# A minibinder against a bacterial amidase family protein

The target is a bacterial protein of the amidase family, possibly one domain of a larger chain.

Target sequence: MAASQWTFATAVDTAKALANREISSVELTQLAIDRIARHDDKINAICVRDFERALEAAHAADASLARGERRPLLGLPLTVKESYNVAGLPTTYGYEEHRHNVAQEDAVTVARLKRAGAVIFGKTNVPVSLADW

The binder starts as this 88-residue miniprotein: SDDTVDLSALFDSDGEYIALVVDPDEDDDDDDDDDLIELILAAMAVMSEIPGPFPFAARVERRNGVIRVLVQYIDEDGNERRVRRRIN

Predicted starting complex, target first:
């Protein structure tokens, strides 16, 4: 399957493709980065970027997959909401005065995502808008 | 006792899928990694039932031992749709 087709896949299809080594974590992560670079200046969806470390993590994920390791989110590129601490990245809650507030530790849930194998390439300020539960 | 995770699909300005956005519940200190990941996987499974990579968002929660998933999306005709599932 061509790399451009993976931009249409759901997260489940992407996770299956990673596990089957049909596409690499580096390829998926780079595709996400490229799309953000082309389009995000108008949407501003990714408010904190971590692309270099994400590619390093993606390479590590691909090495793990090659060794036969499988974890639920191994190699899957994703973002978290800006309000969650990711070590080495700022947490501002949307306030400019906090732009230098660099988190020293991951939030517990961020650490859990990383342990499950996820590749965190940034933080978003896009709200999830769902109807009443 | 109740865990909630919100998910959405991030799209570029051309409508192309980029990545999953995860909004996990703020954790207390208990060691329940399996619960968080189980909720994410449950939401992803329900999201995979939707034809095509349409804009959507999901909320998944465990309440009283029951996993409930709500997914919202826009169908081919432009109508807002919802899918609800109970697991357990």
């Amino acid at each position: 399957m061509a790399a451009s087709q993976w931009t249409f896949a759901t997260a489940v299809d992407t996770a299956k493709a990673l596990a089957n080594r049909e596409i690499s974590s580096v390829e998926l992560t780079q595709l996400a980065i490229d799309r953000i670079a082309r389009h995000d200046d108008k949407i501003n969806a990714i408010c904190v970027r971590d692309f270099e470390r994400a590619l390093e993590a993606a390479h590590a994920a691909d090495a793990s997959l090659a060794r036969g390791e499988r974890r639920p989110l191994l190699g899957l590129p994703l973002t978290v909401k800006e309000s969650y601490n990711v070590a080495g990245l700022p947490t501002t809650y949307g306030y400019e005065e906090h732009r230098h507030n660099v988190a020293q530790e991951d939030a517990v849930t961020v650490a859990r995502l990383k342990r499950a194998g996820a590749v965190i390439f940034g933080k978003t300020n896009v709200p999830v808008s769902l109807a009443d539960w | 006792s109740d865990d909630t995770v919100d998910l959405s699909a991030l799209f570029d300005s051309d409508g192309e899928y980029i990545a999953l956005v995860v909004d996990p519940d703020e954790d207390d200190d208990d060691d329940d990694d399996d619960d968080l990941i189980e909720l994410i996987l449950a939401a992803m499974a329900v999201m995979s039932e939707i034809p095509g990579p349409f804009p959507f968002a999901a909320r998944v929660e465990r309440r009283n031992g029951v996993i409930r998933v709500l997914v919202q999306y826009i169908d081919e005709d432009g109508n807002e749709r919802r899918v609800r599932r109970r697991i357990n």

The site on the target includes a strand running from Thr79 to Lys81, helical surfaces around Arg35 and Arg112, and a loop near Phe8. The binder's second strand pairs with that target strand, with its helix alongside. All structures and outcomes here are predictions from models, and none has been checked by experiment. Substitutions are always in the binder, and each variant is compared with the current lead, the best design so far.

## The binder's loops and helix

The first variant is S13E+I18L+L36F. In the starting design, Ser13 hydrogen-bonds to target His39, Ile18 packs against target Ala32, Arg35 and Ile36, and Leu36 rests on target Thr109 and Arg112. The modelled interface improves, and this becomes the current lead. Glu13 adds a salt bridge to target Lys42, Leu18 trades target Ile36 for Ile43, and Phe36 extends to target Leu113. Charge pairing and fuller packing may both contribute.

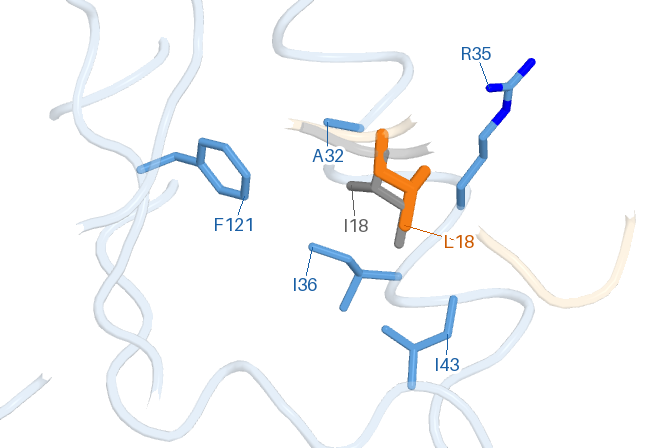
I18L near target Arg35, Ile36 and Ile43, with the old side chain gray, the new one orange and target residues blue. Only one of the repeated predictions is pictured each time, with dashes for its possible hydrogen bonds; only those that persist from model to model count as bonds in the text.

D28W+F36Q+R59W alters Asp28, whose backbone bonds to target Arg112, along with the new Phe36 and Arg59, which lies on target Trp133. Predicted affinity is far lower. Trp28 only grazes the arginine, Gln36 misses target Leu113, and Trp59 moves to target Leu130. Binder Val22 also loses its backbone bond to target Lys81. A polar glutamine probably suits the leucine patch poorly, though it is not tested alone.

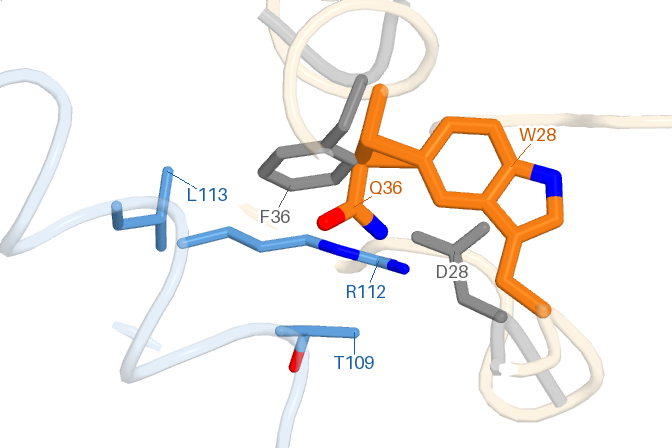
F36Q and D28W beside target Thr109, Arg112 and Leu113.

## The paired strand and its neighbours

In A19P+P24E+A45M, the outgoing Ala19 packs on target Phe121, Pro24 meets target Tyr84 and Thr109, and Ala45 brushes target Val12. The variant ranks far lower, with no reliable placement on the target. Proline lacks a backbone NH and restricts the chain's shape, so it may distort the strand at position 19.

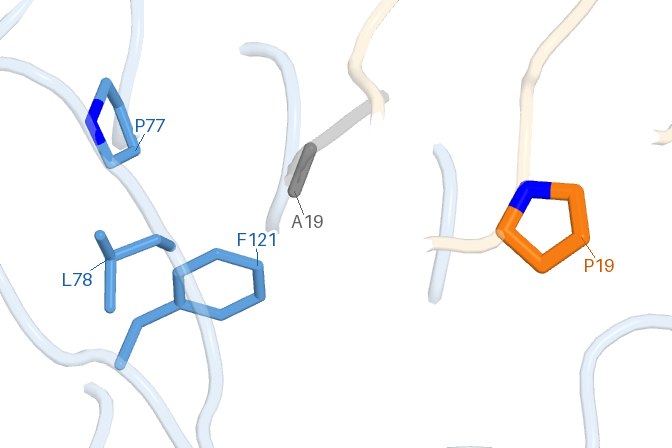
A19P, overlaid on the earlier design's pose, near target Pro77, Leu78 and Phe121.

L20S+R86E replaces Leu20, which pairs backbone to backbone with target Thr79, and Arg86, which has no lasting target contact. It is predicted to weaken binding greatly, and no trustworthy complex emerges. Serine could make the same backbone bond, so the missing hydrophobic side chain, or an effect on the binder's fold, is a likelier cause.

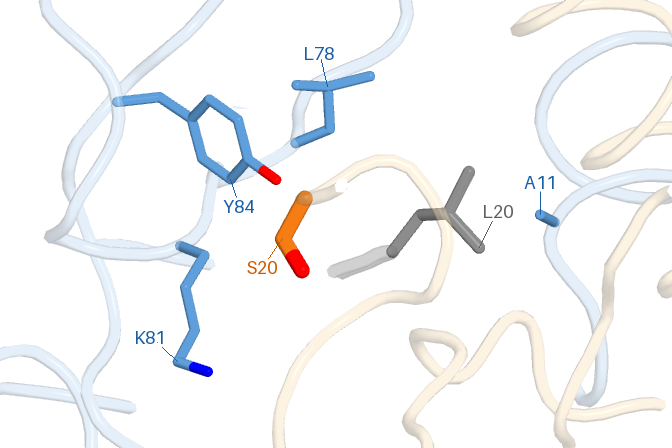
L20S, superimposed on the earlier design's pose, with target Ala11, Leu78, Lys81 and Tyr84.

E13K+L20K+A57F changes Leu20 again, together with Glu13, the partner of target His39 and Lys42, and Ala57, which skims target Val128 and Leu130. It ranks far worse, and its position on the target is uncertain. Lys13 would bring like charges together, while Lys20 would put a charge in nonpolar surroundings. Either could be costly.

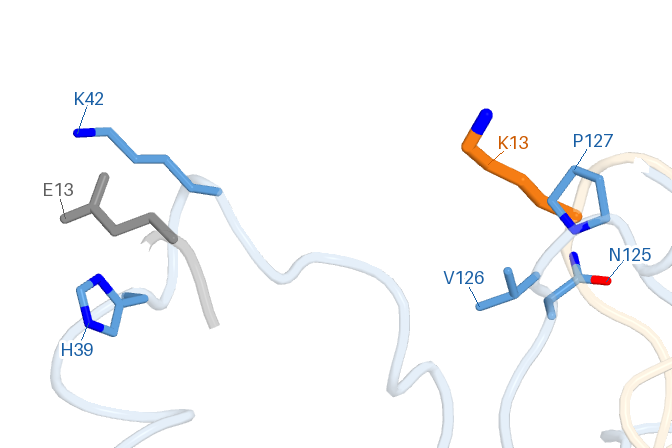
E13K, laid onto the earlier design's pose, near target His39 and Lys42.

## Around the loop between the first two strands

D12S+D25I removes two acids: Asp12, which forms a salt bridge with target Arg35 and packs on His39, and Asp25, at the fringe of target Tyr84. Predicted affinity is higher, and both substitutions are carried forward. Ser12 still meets the histidine, Ile25 remains peripheral, and Glu13 loses its histidine contacts. Binder Leu20 gains packing on target Leu78 and another bond to Thr79, while binder Val21 reaches target Lys81. Closer strand pairing may outweigh the lost salt bridge.

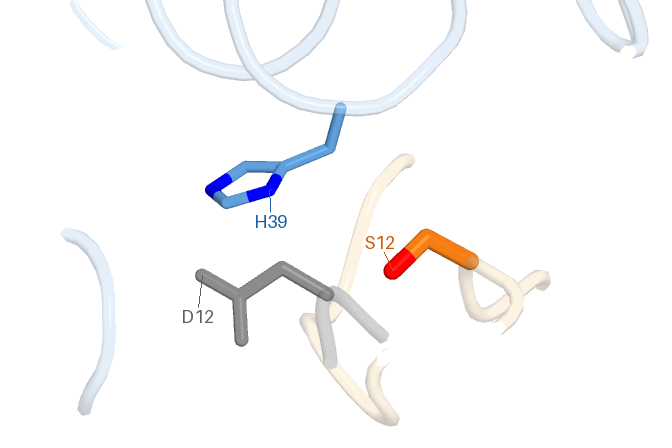
D12S beside target His39, with the old binder laid onto the new pose.

Next comes Y17F+P24I+D28E+M47P. Tyr17 packs on target Trp6 and Thr7 and bonds through its backbone to Arg35. Pro24 sits on target Tyr84 and Thr109, Asp28 grazes target Arg112, and Met47 touches target Phe8. The modelled interface deteriorates. Phe17 trades packing on the tryptophan for the arginine, Glu28 drifts out of contact, and Ile24 and Pro47 keep their predecessors' partners. These shifts explain little, though Pro47 may strain the helix.

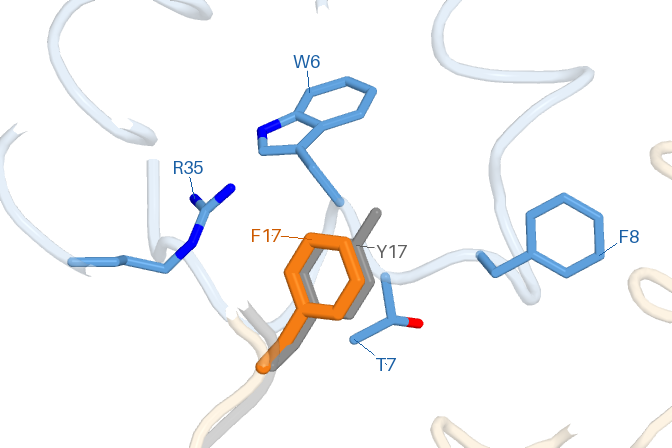
Y17F among target Trp6, Thr7, Phe8 and Arg35.

A9P+A19S changes two lightly engaged residues, Ala9 near target Phe8 and Ala19 near target Ile46, Thr79 and Phe121. It ranks much lower, and the binder docks differently. Pro9 has no stable contact, and Ser19 only brushes the threonine. Proline may disturb the first strand, or a hydroxyl may fit poorly in the largely nonpolar space around position 19.

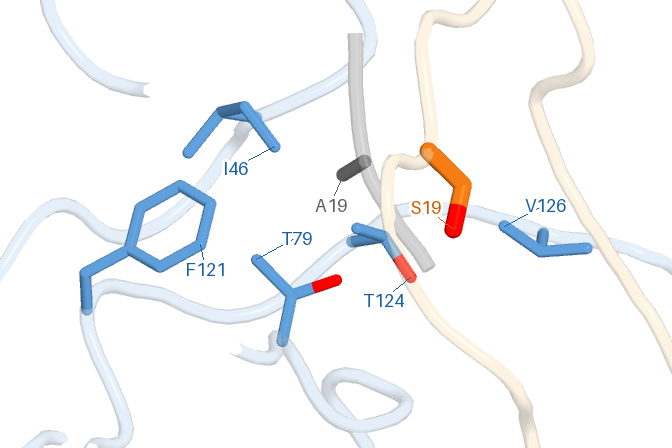
A19S with target Ile46, Thr79 and Phe121.

Y17P+A19S+R82E repeats the serine while replacing Tyr17, still against target Trp6, Thr7 and Arg35, and Arg82, which has no steady partner on the target. Predicted affinity drops sharply, and the binder cannot be placed with confidence. A19S is common to this variant and the previous one, making it a suspect without proving it responsible.

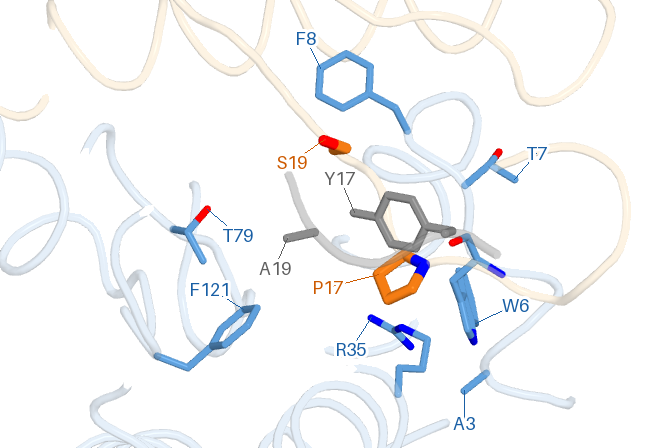
Y17P and A19S, overlaid on the earlier design's pose, near target Trp6, Phe8, Arg35, Thr79 and Phe121.

## Where strand and helix meet the target

L20S+P24L revisits Leu20, now packed on target Phe8 and Leu78 and bonded to Thr79, and Pro24, on target Tyr84 and Thr109. The variant ranks far worse and adopts another pose. Ser20 and Leu24 each retain backbone bonding but lose their packing, which suggests that backbone bonds alone cannot hold the strand in place.

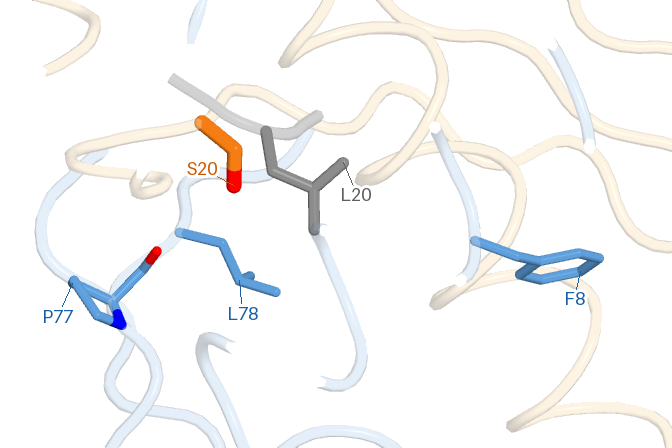
L20S near target Phe8, Pro77 and Leu78.

S12D+P24L+F36A+L39A restores the aspartate beside target His39, changes Pro24 again, trims Phe36 on target Thr109, Arg112 and Leu113, and shortens Leu39, which has no regular target contact. It is predicted to weaken binding severely, leaving no dependable pose. Earlier leads accommodate Asp12, so reduced helix packing or the loss of Pro24 seems more likely to matter.

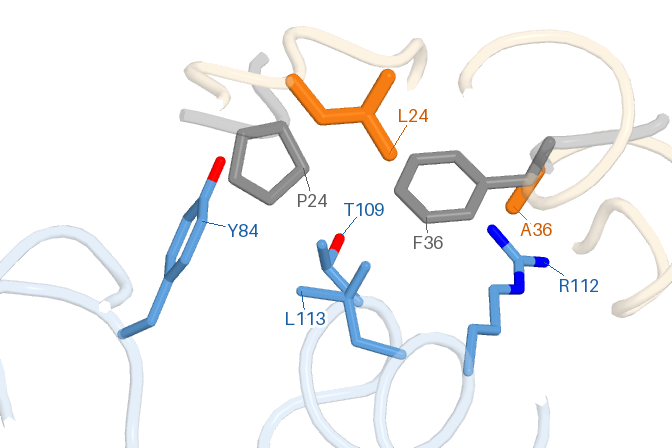
P24L and F36A with target Tyr84, Thr109, Arg112 and Leu113.

V21A+V22I+A45P+F56Y involves Val21, on target Lys81 and Thr124, and Val22, which packs on target Leu78 and Leu113 and pairs with Thr79 and Lys81. Ala45 lies near target Val12, and Phe56 on target Phe8. The modelled interface deteriorates badly. Ile22 preserves valine's contacts, but Ala21 loses the lysine, Tyr56 disengages, and binder Ile40 leaves target Leu73. Pro45 stays marginal and may kink the helix.

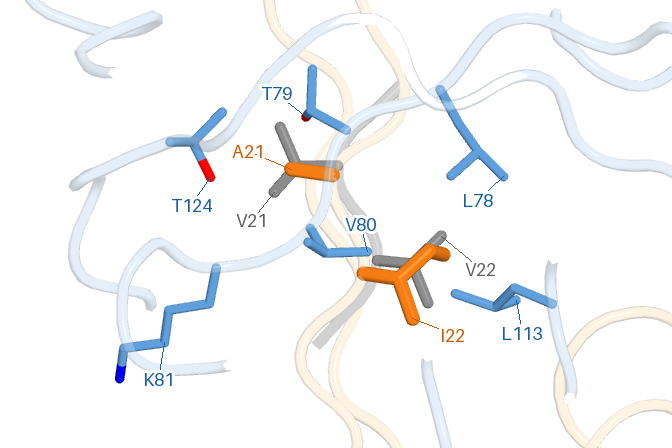
V22I and V21A along target Leu78, Thr79, Lys81, Leu113 and Thr124.

A9S+Y17F+D33E changes Ala9, just touching target Phe8, Tyr17, by target Trp6, Thr7 and Arg35, and Asp33, which forms salt bridges with target Arg112 and Arg115. It ranks far lower and sits differently on the target. Ser9 loses contact, Phe17 keeps only its backbone bond, and Glu33 scarcely reaches the arginines. Since the charge is unchanged, side-chain length may matter at position 33, although the new pose clouds that inference.

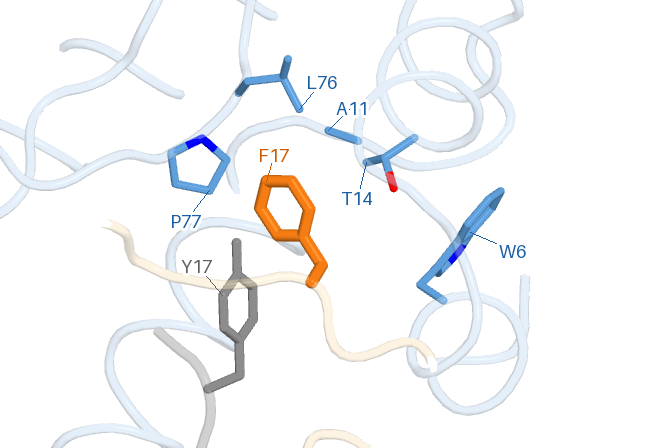
Y17F near target Trp6, Ala11 and Pro77, with the old binder laid onto the new pose.

L18Y+L20M+L41F+M47W replaces Leu18 on target Arg35 and His39, Leu20 on target Phe8, Leu78 and Thr79, Leu41 on target Pro72, and Met47 on target Phe8. Predicted affinity is much lower, and the binder shifts. Phe41 finds target Val12 and Leu73, but Tyr18 and Met20 make only glancing contact, and Trp47 none that persists. Binder Val22 loses its strand pairing, perhaps because the added bulk pushes the chains apart.

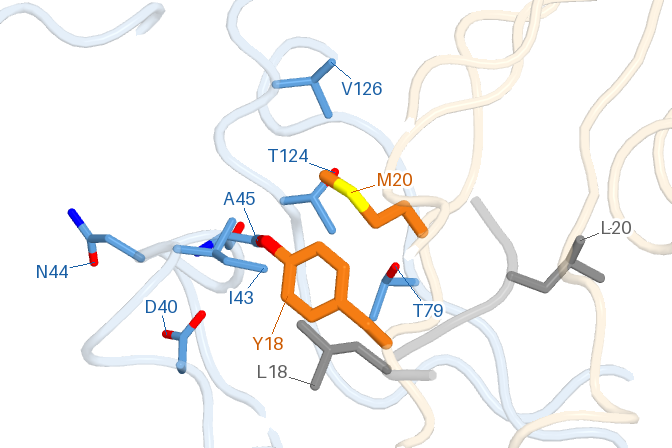
L18Y and L20M near target Asp40, Ile43 and Thr79.

F36H+A45E puts polar side chains in place of Phe36, on target Thr109, Arg112 and Leu113, and Ala45, near target Val12. It ranks far worse. His36 hydrogen-bonds to the arginine and packs against it, but gives up the threonine and leucine. Glu45 remains at the margin. The new bond probably cannot repay the lost nonpolar packing, though the added acid may also hurt.

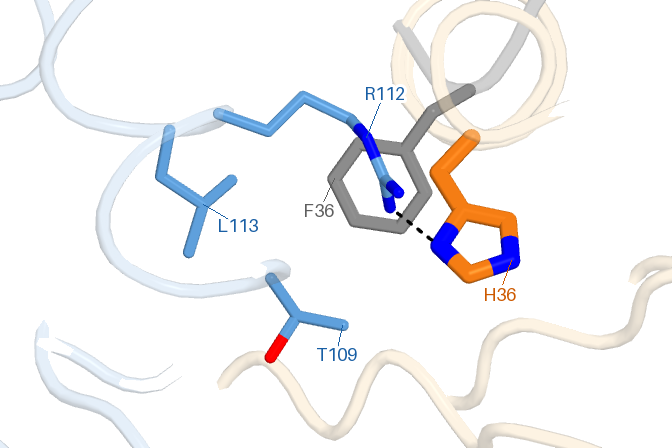
F36H facing target Thr109, Arg112 and Leu113.

## Near the target's Phe8 and His39

In F11Y+E16Q+Y17P+D31S, the outgoing Phe11 has no consistent target contact, Glu16 packs on target His39, Tyr17 meets target Trp6, Thr7 and Arg35, and Asp31 bonds through its backbone to target Arg112. The variant is predicted to strengthen binding and becomes the current lead. Tyr11 hydrogen-bonds to the backbone of target Thr7 and packs on Phe8. Pro17 rests on target Phe8 and Arg35, Gln16 keeps the histidine, and Ser31 loses the arginine bond.

Binder Ile50 and Phe56 also reach target Ala9, while the contacts that Leu20 and Val21 gained with D12S+D25I disappear. A fuller grip on the target's N-terminal loop may explain the net gain. Pro17 is evidently tolerated here, despite the result for Y17P+A19S+R82E.

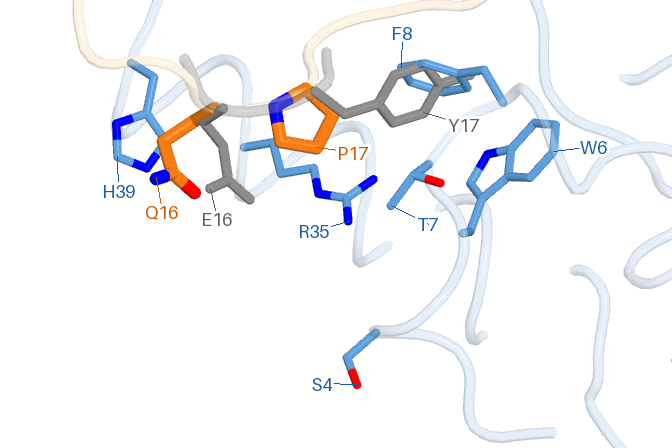
Y17P and E16Q with target Thr7, Phe8, Arg35 and His39.

L18H+F36W replaces Leu18, now against target His39 and Asp40, and Phe36, still on target Thr109, Arg112 and Leu113. It ranks far lower, and no convincing complex forms in the model. Histidine may be too polar for its spot or tryptophan too large, but the two effects cannot be separated.

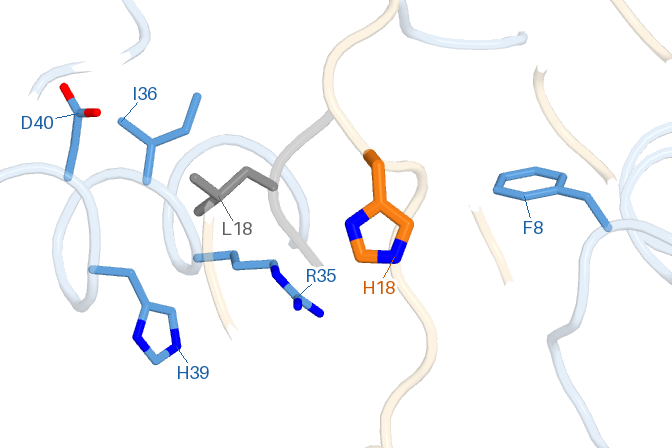
L18H near target Arg35, His39 and Asp40.

## What this target wants from a binder

The best design combines S13E+I18L+L36F, D12S+D25I and F11Y+E16Q+Y17P+D31S. It ranks far higher than the start, and its interface is predicted with confidence.

Final sequence: SDDTVDLSALYSEDGQPLALVVDPIEDDDDSDDDDFIELILAAMAVMSEIPGPFPFAARVERRNGVIRVLVQYIDEDGNERRVRRRIN

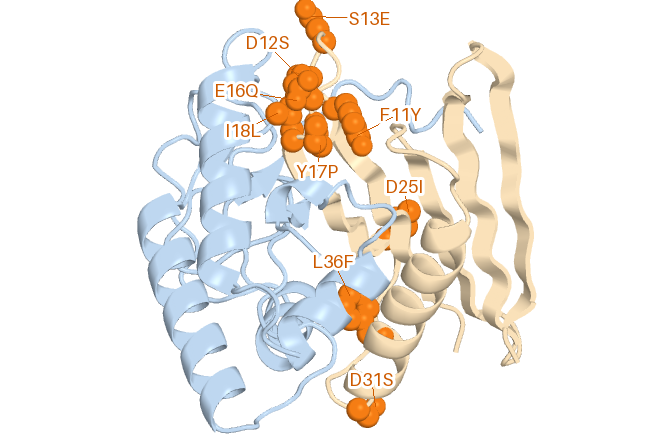
The final complex, with the target pale blue, the binder pale orange and side chains that differ from the start as orange spheres.

The predictions favor a binder strand paired with target Thr79 and Lys81, carrying Ala19 and aliphatic side chains at Leu20, Val21 and Val22. Binder Asp23 supplies an acid for target Lys81, and Pro24 packs on target Tyr84. On the helix, they favor Phe36 against target Thr109, Arg112 and Leu113, the short acid Asp33 beside target Arg112 and Arg115, and nonpolar Ile37, Ile40, Leu41 and Met44 over target Pro72 and Leu73. Binder Tyr11, Pro17 and Phe56 offer rings to target Phe8, while Leu18 fits beside target His39.

The models argue against polar residues at binder positions 19, 20 and 36, aromatic residues at 18, shrinking or enlarging Phe36, replacing Pro24, and adding prolines within strands or the helix. Because every variant combines substitutions, these preferences are inferred from patterns, and none is an isolated effect.